The starting design was an antibody Fv modelled against a bacterial anti-sigma factor antagonist, with both chains contributing to the interface.

Target sequence: MQLDIKNENGTSVAYISGEIDHHNAADLRSQLDRYIISSRPSQLVIDLEGITFMDSSGIGLIMGRSKLMKTCGGRLSVHSPQPYIRRVLKLSGIERIVSIT

Starting design: VH: EVQLLESGGGLVQPGGSLRLSCAASGFTVSTSHMSWVRQAPGKGLEWVSSINGSRGLIYYADSVKGRFTISRDNSKNTLYLQMNSLRAEDTAVYYCARMNKGGSDDDPNSDVWGQGTTVTVSS VL: QAVLTQPASLSASPGASASLTCTLRSGFNVDLYRIYWYQQKPGSPPQYLLRYFSDLRKQQGSGVPSRFSGSKDASANAGILLISGLQSEDEADYYCMIFDDDSTVFGGGTKLTVL

Structure prediction before any mutation:
Amino acid sequence: MQLDIKNENGTSVAYISGEIDHHNAADLRSQLDRYIISSRPSQLVIDLEGITFMDSSGIGLIMGRSKLMKTCGGRLSVHSPQPYIRRVLKLSGIERIVSIT
Amino acid sequence: EVQLLESGGGLVQPGGSLRLSCAASGFTVSTSHMSWVRQAPGKGLEWVSSINGSRGLIYYADSVKGRFTISRDNSKNTLYLQMNSLRAEDTAVYYCARMNKGGSDDDPNSDVWGQGTTVTVSS
Amino acid sequence: QAVLTQPASLSASPGASASLTCTLRSGFNVDLYRIYWYQQKPGSPPQYLLRYFSDLRKQQGSGVPSRFSGSKDASANAGILLISGLQSEDEADYYCMIFDDDSTVFGGGTKLTVL
């Protein structure tokens, strides 16, 4: 699992690749939280193109970071989930809260 | 051959302390998801604590937070559980385990469990 | 917080099938969880059997016979361990388990009796 964050004019994109599960979700949360609190981007995009598996730990990661972004005056969105991951996101109902494209 | 061997169990009075050890062979503790799981006499399995991988992220069950400390010594390839302020409800067999961490479904790494060490908390 | 509920006991005949259920508390969706299954015989530590997320994302434990399989019943919000062709050696306690955020959650266990 790999994380790379790039920022352009208040929009940040977190590129995540590999699998998100209970073994790596806590480290991902920690890294994203440090970035959000320190940089306070107006938008944070979670790019899931490189993600091949995600369970409830990934849902919790996105939800919690969405709440943190909102508290910091910004907005979180999700981009480019592969078909399987898009189905997991739909099953969770997270699209009701977070924009997914 | 992959093995885990727990030690350090025994009889202790309420309020006392014990330190459990779990010696690992055949794999590296410092890069593994390691857990303590306990089982009270005649009861089911209860997760106690975990230390995750190379970053060493630590988690505790609510029932043991503030009283138990998980740690590892990478030079000895050993996992520890320091148990303080012991209570009667802590009486159990304590298992050390390398938990199947998810990841690839083709990965041959299975769970590894030790034989357990018994902790009895009794006045 | 997540809770897994298993029936305390189940009996089945040799050669038959047993279907062991592991029900996830309302408010949590079983389809979002890897369900892990463990077998425990008296005096022994638990042994990993298999895990199941979906038919495409599952794993059989090393040396575990193919007559053990996992599935899910979404309408019951439950994981299922199916043991077909029951043998006397299958008599044991069976636990389901999930990882929920930073926690590990076990079911209460089912004692399977083969009669």
């Amino acid at each position: 699992m790999q994380l790379d964050i790039k920022n352009e004019n208040g929009t940040s994109v977190a590129y995540i690749s590999g699998e998100i599960d209970h073994h790596n979700a806590a480290d991902l949360r920690s890294q994203l939280d440090r970035y959000i609190i320190s940089s306070r981007p107006s938008q944070l995009v979670i790019d899931l193109e490189g993600i091949t598996f995600m369970d409830s730990s990934g849902i919790g990661l996105i939800m919690g970071r969405s709440k943190l972004m909102k508290t910091c005056g910004g907005r979180l969105s999700v981009h480019s989930p592969q078909p399987y991951i898009r189905r997991v996101l739909k099953l969770s109902g997270i699209e009701r809260i977070v924009s997914i494209t | 051959e992959v093995q885990l061997l727990e030690s350090g169990g025994g009889l202790v009075q309420p309020g006392g302390s014990l330190r459990l050890s779990c010696a690992a062979s055949g794999f590296t503790v410092s890069t593994s998801h390691m857990s303590w799981v306990r089982q009270a006499p005649g009861k089911g399995l209860e997760w106690v604590s975990s230390i995750n991988g190379s970053r060493g992220l630590i988690y505790y069950a609510d029932s043991v937070k503030g009283r138990f400390t998980i740690s590892r010594d990478n030079s000895k390839n050993t996992l520890y559980l320091q148990m303080n302020s012991l209570r009667a409800e802590d009486t159990a067999v304590y298992y050390c385990a390398r938990m199947n961490k998810g990841g690839s479904d083709d990965d041959p790494n299975s769970d590894v469990w030790g034989q357990g060490t018994t902790v009895t908390v009794s006045s | 917080q997540a809770v897994l509920t298993q029936p305390a006991s189940l009996s089945a005949s040799p050669g038959a099938s047993a279907s062991l259920t592991c029900t996830l508390r309302s408010g949590f969706n079983v389809d979002l969880y890897r369900i892990y299954w463990y077998q425990q015989k008296p005096g022994s530590p638990p042994q990993y059997l298999l895990r199941y997320f979906s038919d495409l994302r599952k794993q059989q434990g090393s040396g575990v016979p193919s007559r053990f399989s996992g599935s899910k019943d979404a309408s019951a919000n439950a994981g299922i361990l199916l043991i077909s062709g029951l043998q006397s050696e299958d008599e044991a306690d069976y636990y389901c388990m999930i990882f929920d955020d930073d926690s590990t959650v076990f079911g209460g266990g089912t004692k399977l009796t083969v009669l």

Binder residues carry the prefix H: (heavy chain) or L: (light chain), and residues without a prefix belong to the target. Numbering is sequential along each chain. All structures and changes in binding were computed, not measured.

The heavy chain gathered around target H23, which made hydrogen bonds with H:H33, H:N52 and the CDR-H3 backbone, while CDR-H2 reached A26 and D27 on the adjoining helix. The light chain covered H22, F53, S56, Y84 and S92 and formed salt bridges with E19, D21 and R29. Each step modified the parent sequence, meaning the best design up to that point.

## Step 1: H:55

In terms of predicted binding, R to N at position H:55 was a large setback from the parent sequence. In CDR-H2, the arginine had lain against target D27 and formed a salt bridge with it. Asparagine is shorter and uncharged, so loss of that pairing was a likely cause, although the variant could not be placed reliably on the target.

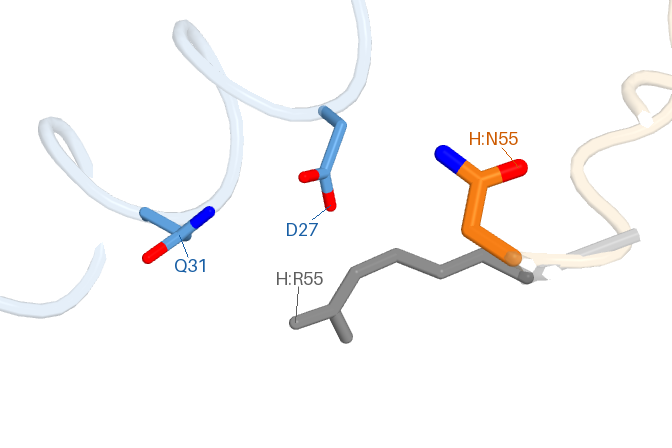
R to N at position H:55, overlaid on the parent pose near target D27 and Q31, with the old side chain gray, the new one orange and target residues blue. Only one of the repeated predictions is pictured each time, with dashes for its possible hydrogen bonds; the text goes by what most predictions agree on, which may be fewer bonds.

## Step 2: H:103

For G to K at position H:103, the prediction was that binding went down. This CDR-H3 glycine had hydrogen-bonded to target D21 through its backbone. The variant's pose was uncertain, but such a close approach may have left little room for a side chain, even one complementary in charge.

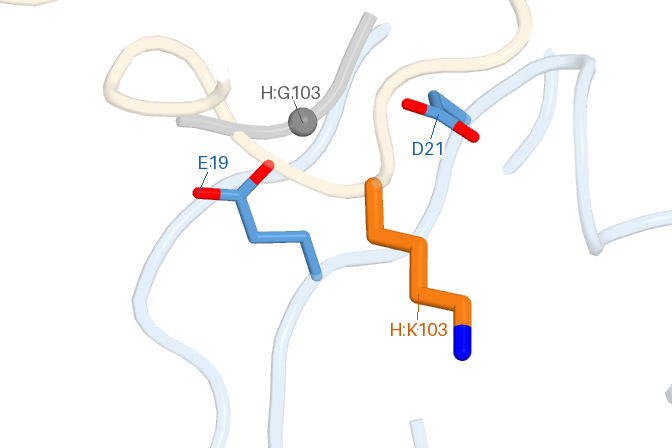
G to K at position H:103, with target E19 and D21.

## Step 3: L:32

The variant with L to Y at position L:32 was assessed, and the computed verdict was strongly detrimental. The CDR-L1 leucine had nestled against target S56 and S92, its backbone hydrogen-bonded to that of S56. No dependable pose emerged for tyrosine, whose large, rigid ring may not have fitted there.

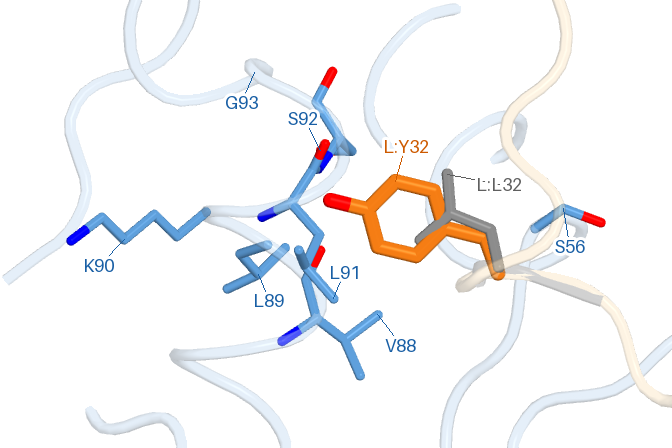
L to Y at position L:32, overlaid on the parent pose near target S56, L91 and S92.

## Step 4: L:32 and L:34

Together, L to I at position L:32 and R to N at position L:34 left predicted binding far below that of the parent sequence. The CDR-L1 arginine had paired with target E19 and D21 and rested on F53. Asparagine removed the charge, while isoleucine, branched near the backbone, may have disturbed the hydrogen bond to S56. The complex could not be modelled with confidence, and neither substitution was tested alone.

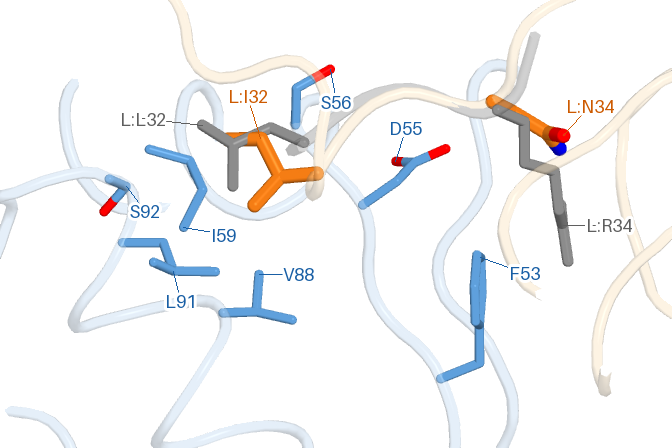
L to I at position L:32 and R to N at position L:34, with target F53, D55, S56 and S92.

## Step 5: H:103

The call for G to F at position H:103 was a steep fall in predicted binding. No reliable pose showed whether the backbone bond to target D21 survived. Since both a charged and an aromatic replacement fared poorly, the loop probably depended on glycine's small size or backbone freedom.

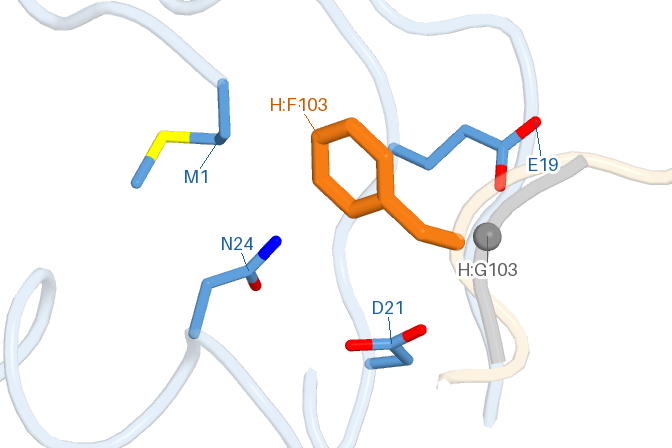
G to F at position H:103, with target E19, D21 and N24.

## Step 6: H:103 and L:53

Combining G to F at position H:103 with F to I at position L:53 was computed to be highly detrimental. In CDR-L2, L:F53 had lain against target F53, D55 and Y84, a surface that isoleucine might cover less well. However, the variant's placement was unresolved, and the heavy-chain substitution had already caused a large loss alone, so the isoleucine's effect remained unknown.

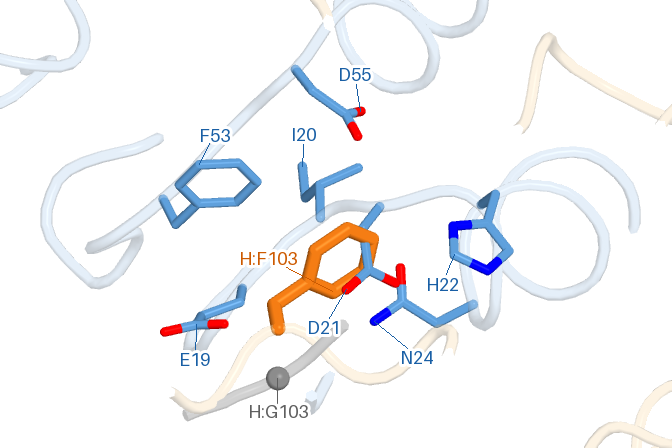
G to F at position H:103, overlaid on the parent pose near target E19, D21 and F53.

## Step 7: H:57

In terms of predicted binding, L to F at position H:57 was an improvement over the parent sequence. The CDR-H2 leucine had contacted only target A26, whereas phenylalanine reached both A26 and D27. The broader ring probably helped by covering more of the helix, where alanine's small side chain allows a close approach. The substitution was carried forward.

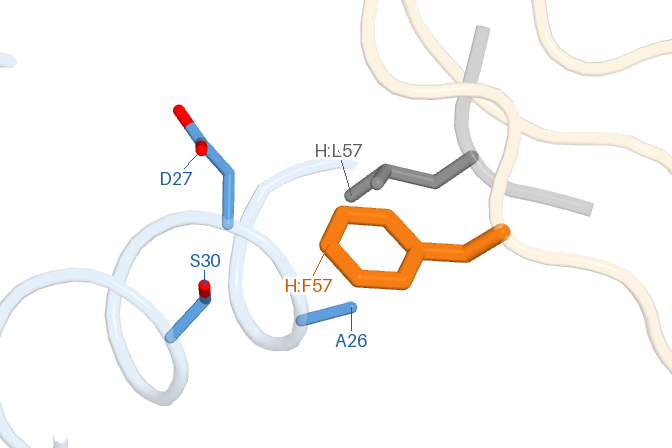
L to F at position H:57, with target A26, D27 and S30.

## Step 8: H:55

For R to D at position H:55, modelled binding was sharply down. The arginine had kept its salt bridge to target D27 despite lying near the like charge of target R34. Aspartate gave no trustworthy pose and would presumably repel D27. Together with the asparagine result, this suggested that pairing with D27 outweighed any repulsion from target R34.

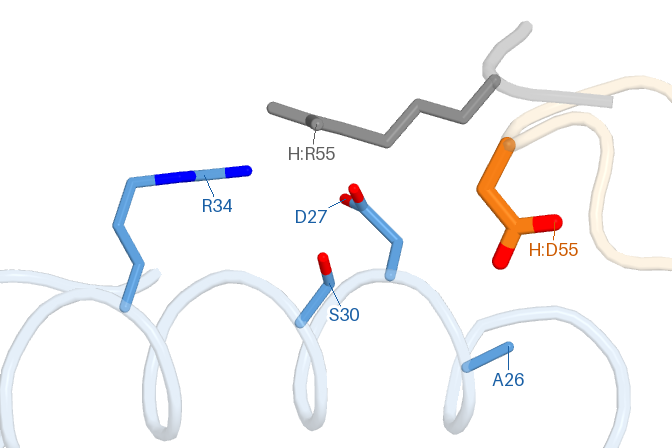
R to D at position H:55, with target D27, S30 and R34.

## Step 9: H:102

The computed verdict on G to R at position H:102 was strongly detrimental. In the parent sequence, this CDR-H3 glycine only grazed target D21 and H23, and arginine did the same. The contacts therefore did not explain the loss, though the loop may have needed glycine to hold its shape.

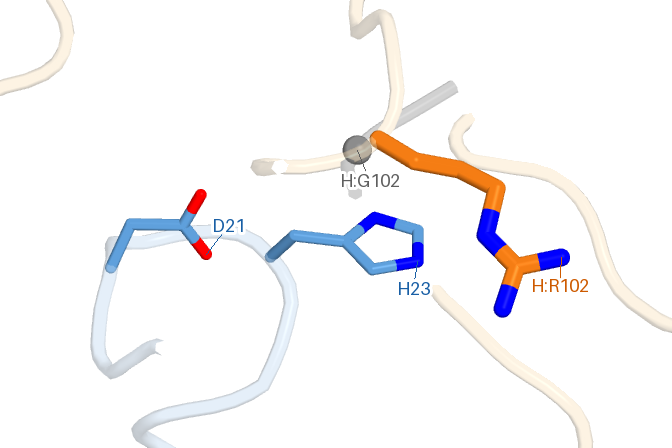
G to R at position H:102, with target D21 and H23.

## Step 10: L:32

Relative to the parent sequence, L to P at position L:32 was a major loss in predicted binding. Proline lacks a backbone amide hydrogen and restricts the chain, so it may have compromised both the hydrogen bond to target S56 and the packing against S56 and S92. The modelled complex was too uncertain to confirm this.

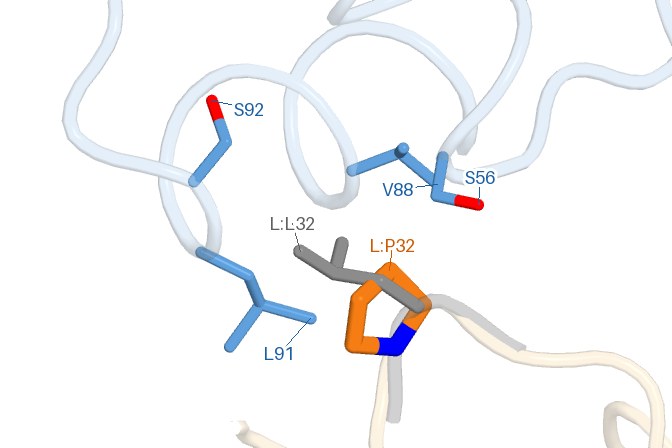
L to P at position L:32, overlaid on the parent pose near target S56, L91 and S92.

## Step 11: L:31

For D to G at position L:31, the prediction was that binding went up. Both residues made only marginal contact with target L91, and a hydrogen bond from L:R57 to the target T52 backbone was lost, so the contacts offered no clear reason. Removing a charge near a hydrophobic residue, or freeing the CDR-L1 backbone, may have helped. The glycine joined the parent sequence.

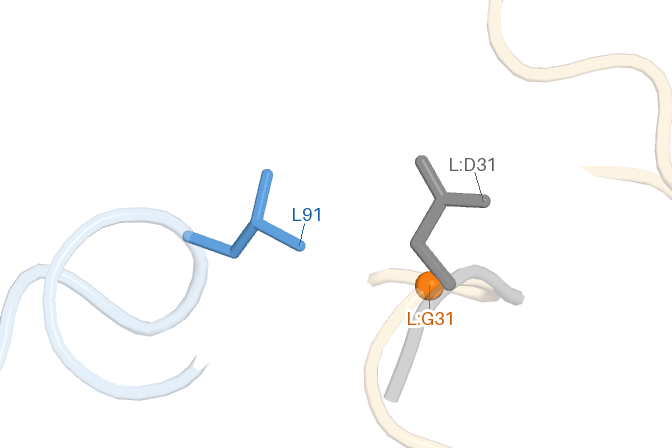
D to G at position L:31, with target L91.

## Step 12: L:54 and L:102

The variant with S to D at position L:54 and D to N at position L:102 was assessed, and the computed verdict was beneficial. In CDR-L2, serine had made no consistent contact, whereas aspartate lay against target Y84 and hydrogen-bonded to it, as suits a carboxylate beside a tyrosine hydroxyl. In CDR-L3, asparagine gave up the salt bridge to target R29 and only brushed that residue.

Elsewhere, H:S104 gained hydrogen bonds to target E19, and L:R34 gained packing against D21. The new contacts plausibly outweighed the lost salt bridge, but neither substitution could be credited alone. Both were carried forward.

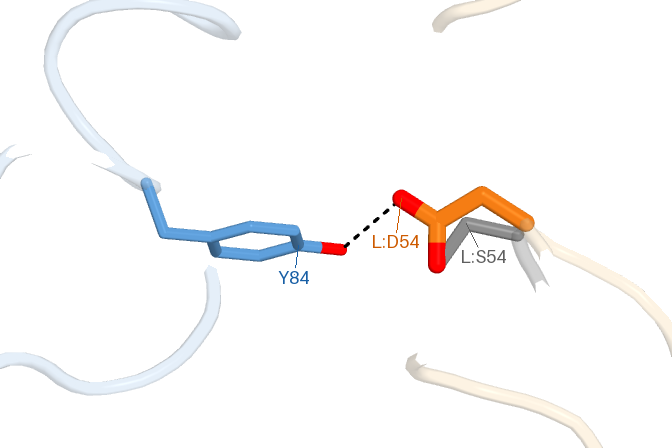
S to D at position L:54, with target Y84.

## Step 13: L:99

In terms of predicted binding, F to Q at position L:99 fell behind the parent sequence. Glutamine still met target H22 from CDR-L3, but a flexible polar side chain probably matched the histidine ring less well than an aromatic face. H:N52 also lost its hydrogen bond to the target H23 backbone.

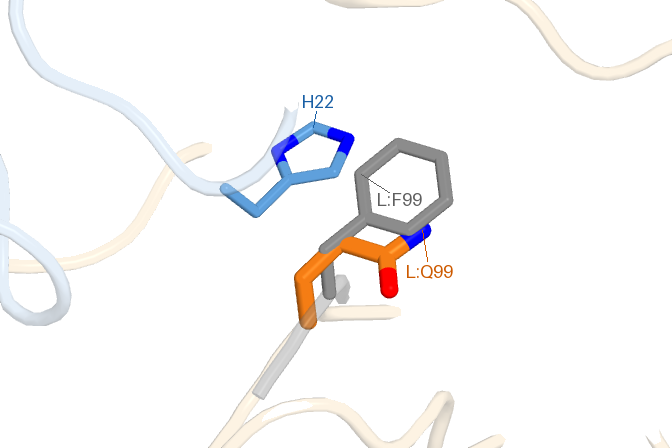
F to Q at position L:99, with target H22.

## Step 14: L:31

The call for G to I at position L:31 was a drop in predicted binding. Isoleucine packed against target L91, which glycine had scarcely reached, but neighbouring L:L32 lost its own contact with L91. Glycine had now outperformed both aspartate and isoleucine, suggesting that this position served best by leaving the loop room to settle.

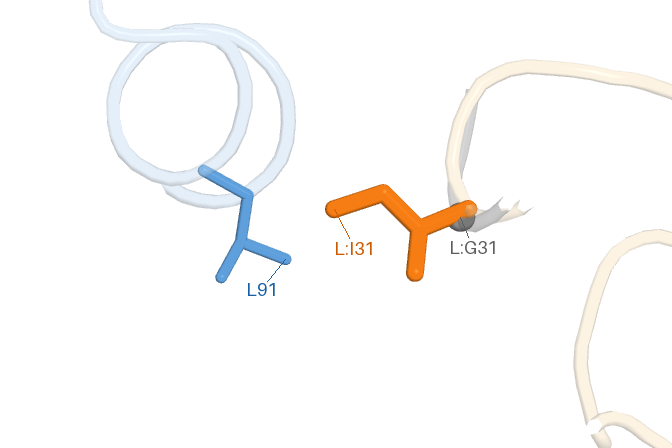
G to I at position L:31, with target L91.

## Step 15: H:59

The computed verdict on Y to W at position H:59 was inconsequential. Tryptophan rested on target A26, which the CDR-H2 tyrosine had only skimmed, while L:R34 lost its packing against D21. The two changes may have offset each other, and the parent sequence kept its tyrosine.

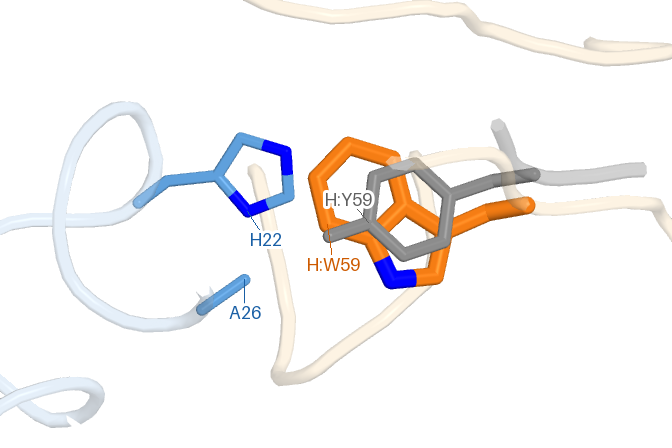
Y to W at position H:59, with target H22 and A26.

## Step 16: L:34

In terms of predicted binding, R to Y at position L:34 was far worse than the parent sequence. The arginine had formed salt bridges with target D21 and D55 and lain against D21 and F53. With tyrosine, the binder shifted on the target, leaving the new residue in faint contact with D27. The positive charge had probably helped to anchor the binder on this acidic patch.

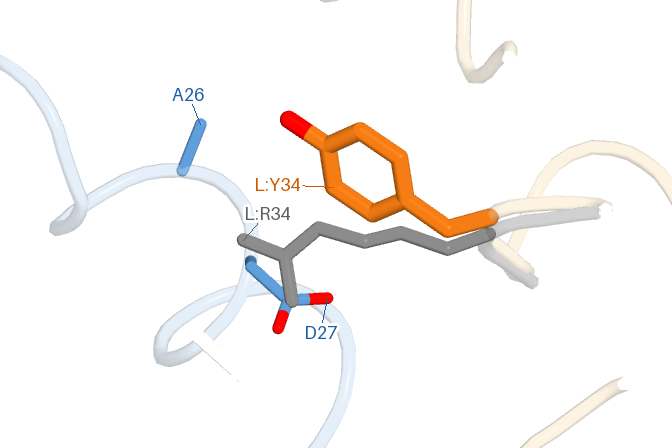
R to Y at position L:34, with the parent binder overlaid on the new pose near target A26 and D27.

## The best design and what the predictions favored

The best design came from step 12, and its predicted binding was far better than that of the starting design. It carried H:F57, L:G31, L:D54 and L:N102, and its interface was modelled with confidence.

Final design: VH: EVQLLESGGGLVQPGGSLRLSCAASGFTVSTSHMSWVRQAPGKGLEWVSSINGSRGFIYYADSVKGRFTISRDNSKNTLYLQMNSLRAEDTAVYYCARMNKGGSDDDPNSDVWGQGTTVTVSS VL: QAVLTQPASLSASPGASASLTCTLRSGFNVGLYRIYWYQQKPGSPPQYLLRYFDDLRKQQGSGVPSRFSGSKDASANAGILLISGLQSEDEADYYCMIFDDNSTVFGGGTKLTVL

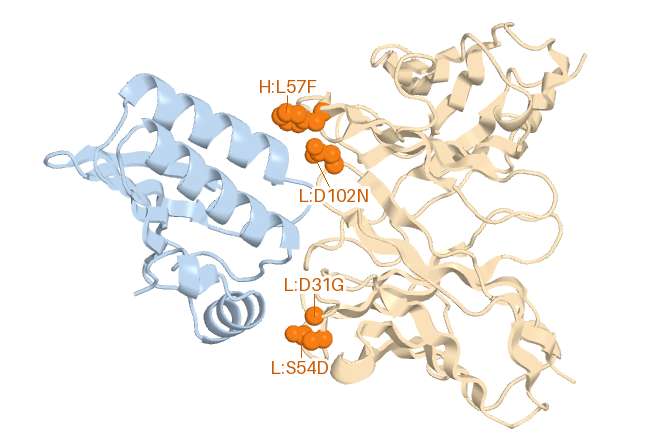
The whole final complex, with the target pale blue, the binder pale orange and side chains that differ from the start as orange spheres.

The predictions favored long, positively charged side chains facing the target's acidic residues: H:R55 at D27, and L:R34 at D21 and D55. Further salt bridges joined L:R57 to E19 and L:D101 to R29, although those positions were not varied. Aromatic rings were preferred at H:57, over A26 and D27, and at L:99, against H22. Leucine suited L:32, where it combined a backbone hydrogen bond to S56 with packing on S56, L91 and S92. Aspartate at L:54 supplied a polar partner for Y84, but was tested only alongside L:N102.

The predictions also favored glycine at H:102, H:103 and L:31, where every alternative examined did worse. They argued against adding bulk at those positions, removing or reversing the charge at H:55, replacing the arginine at L:34, and placing tyrosine or proline at L:32.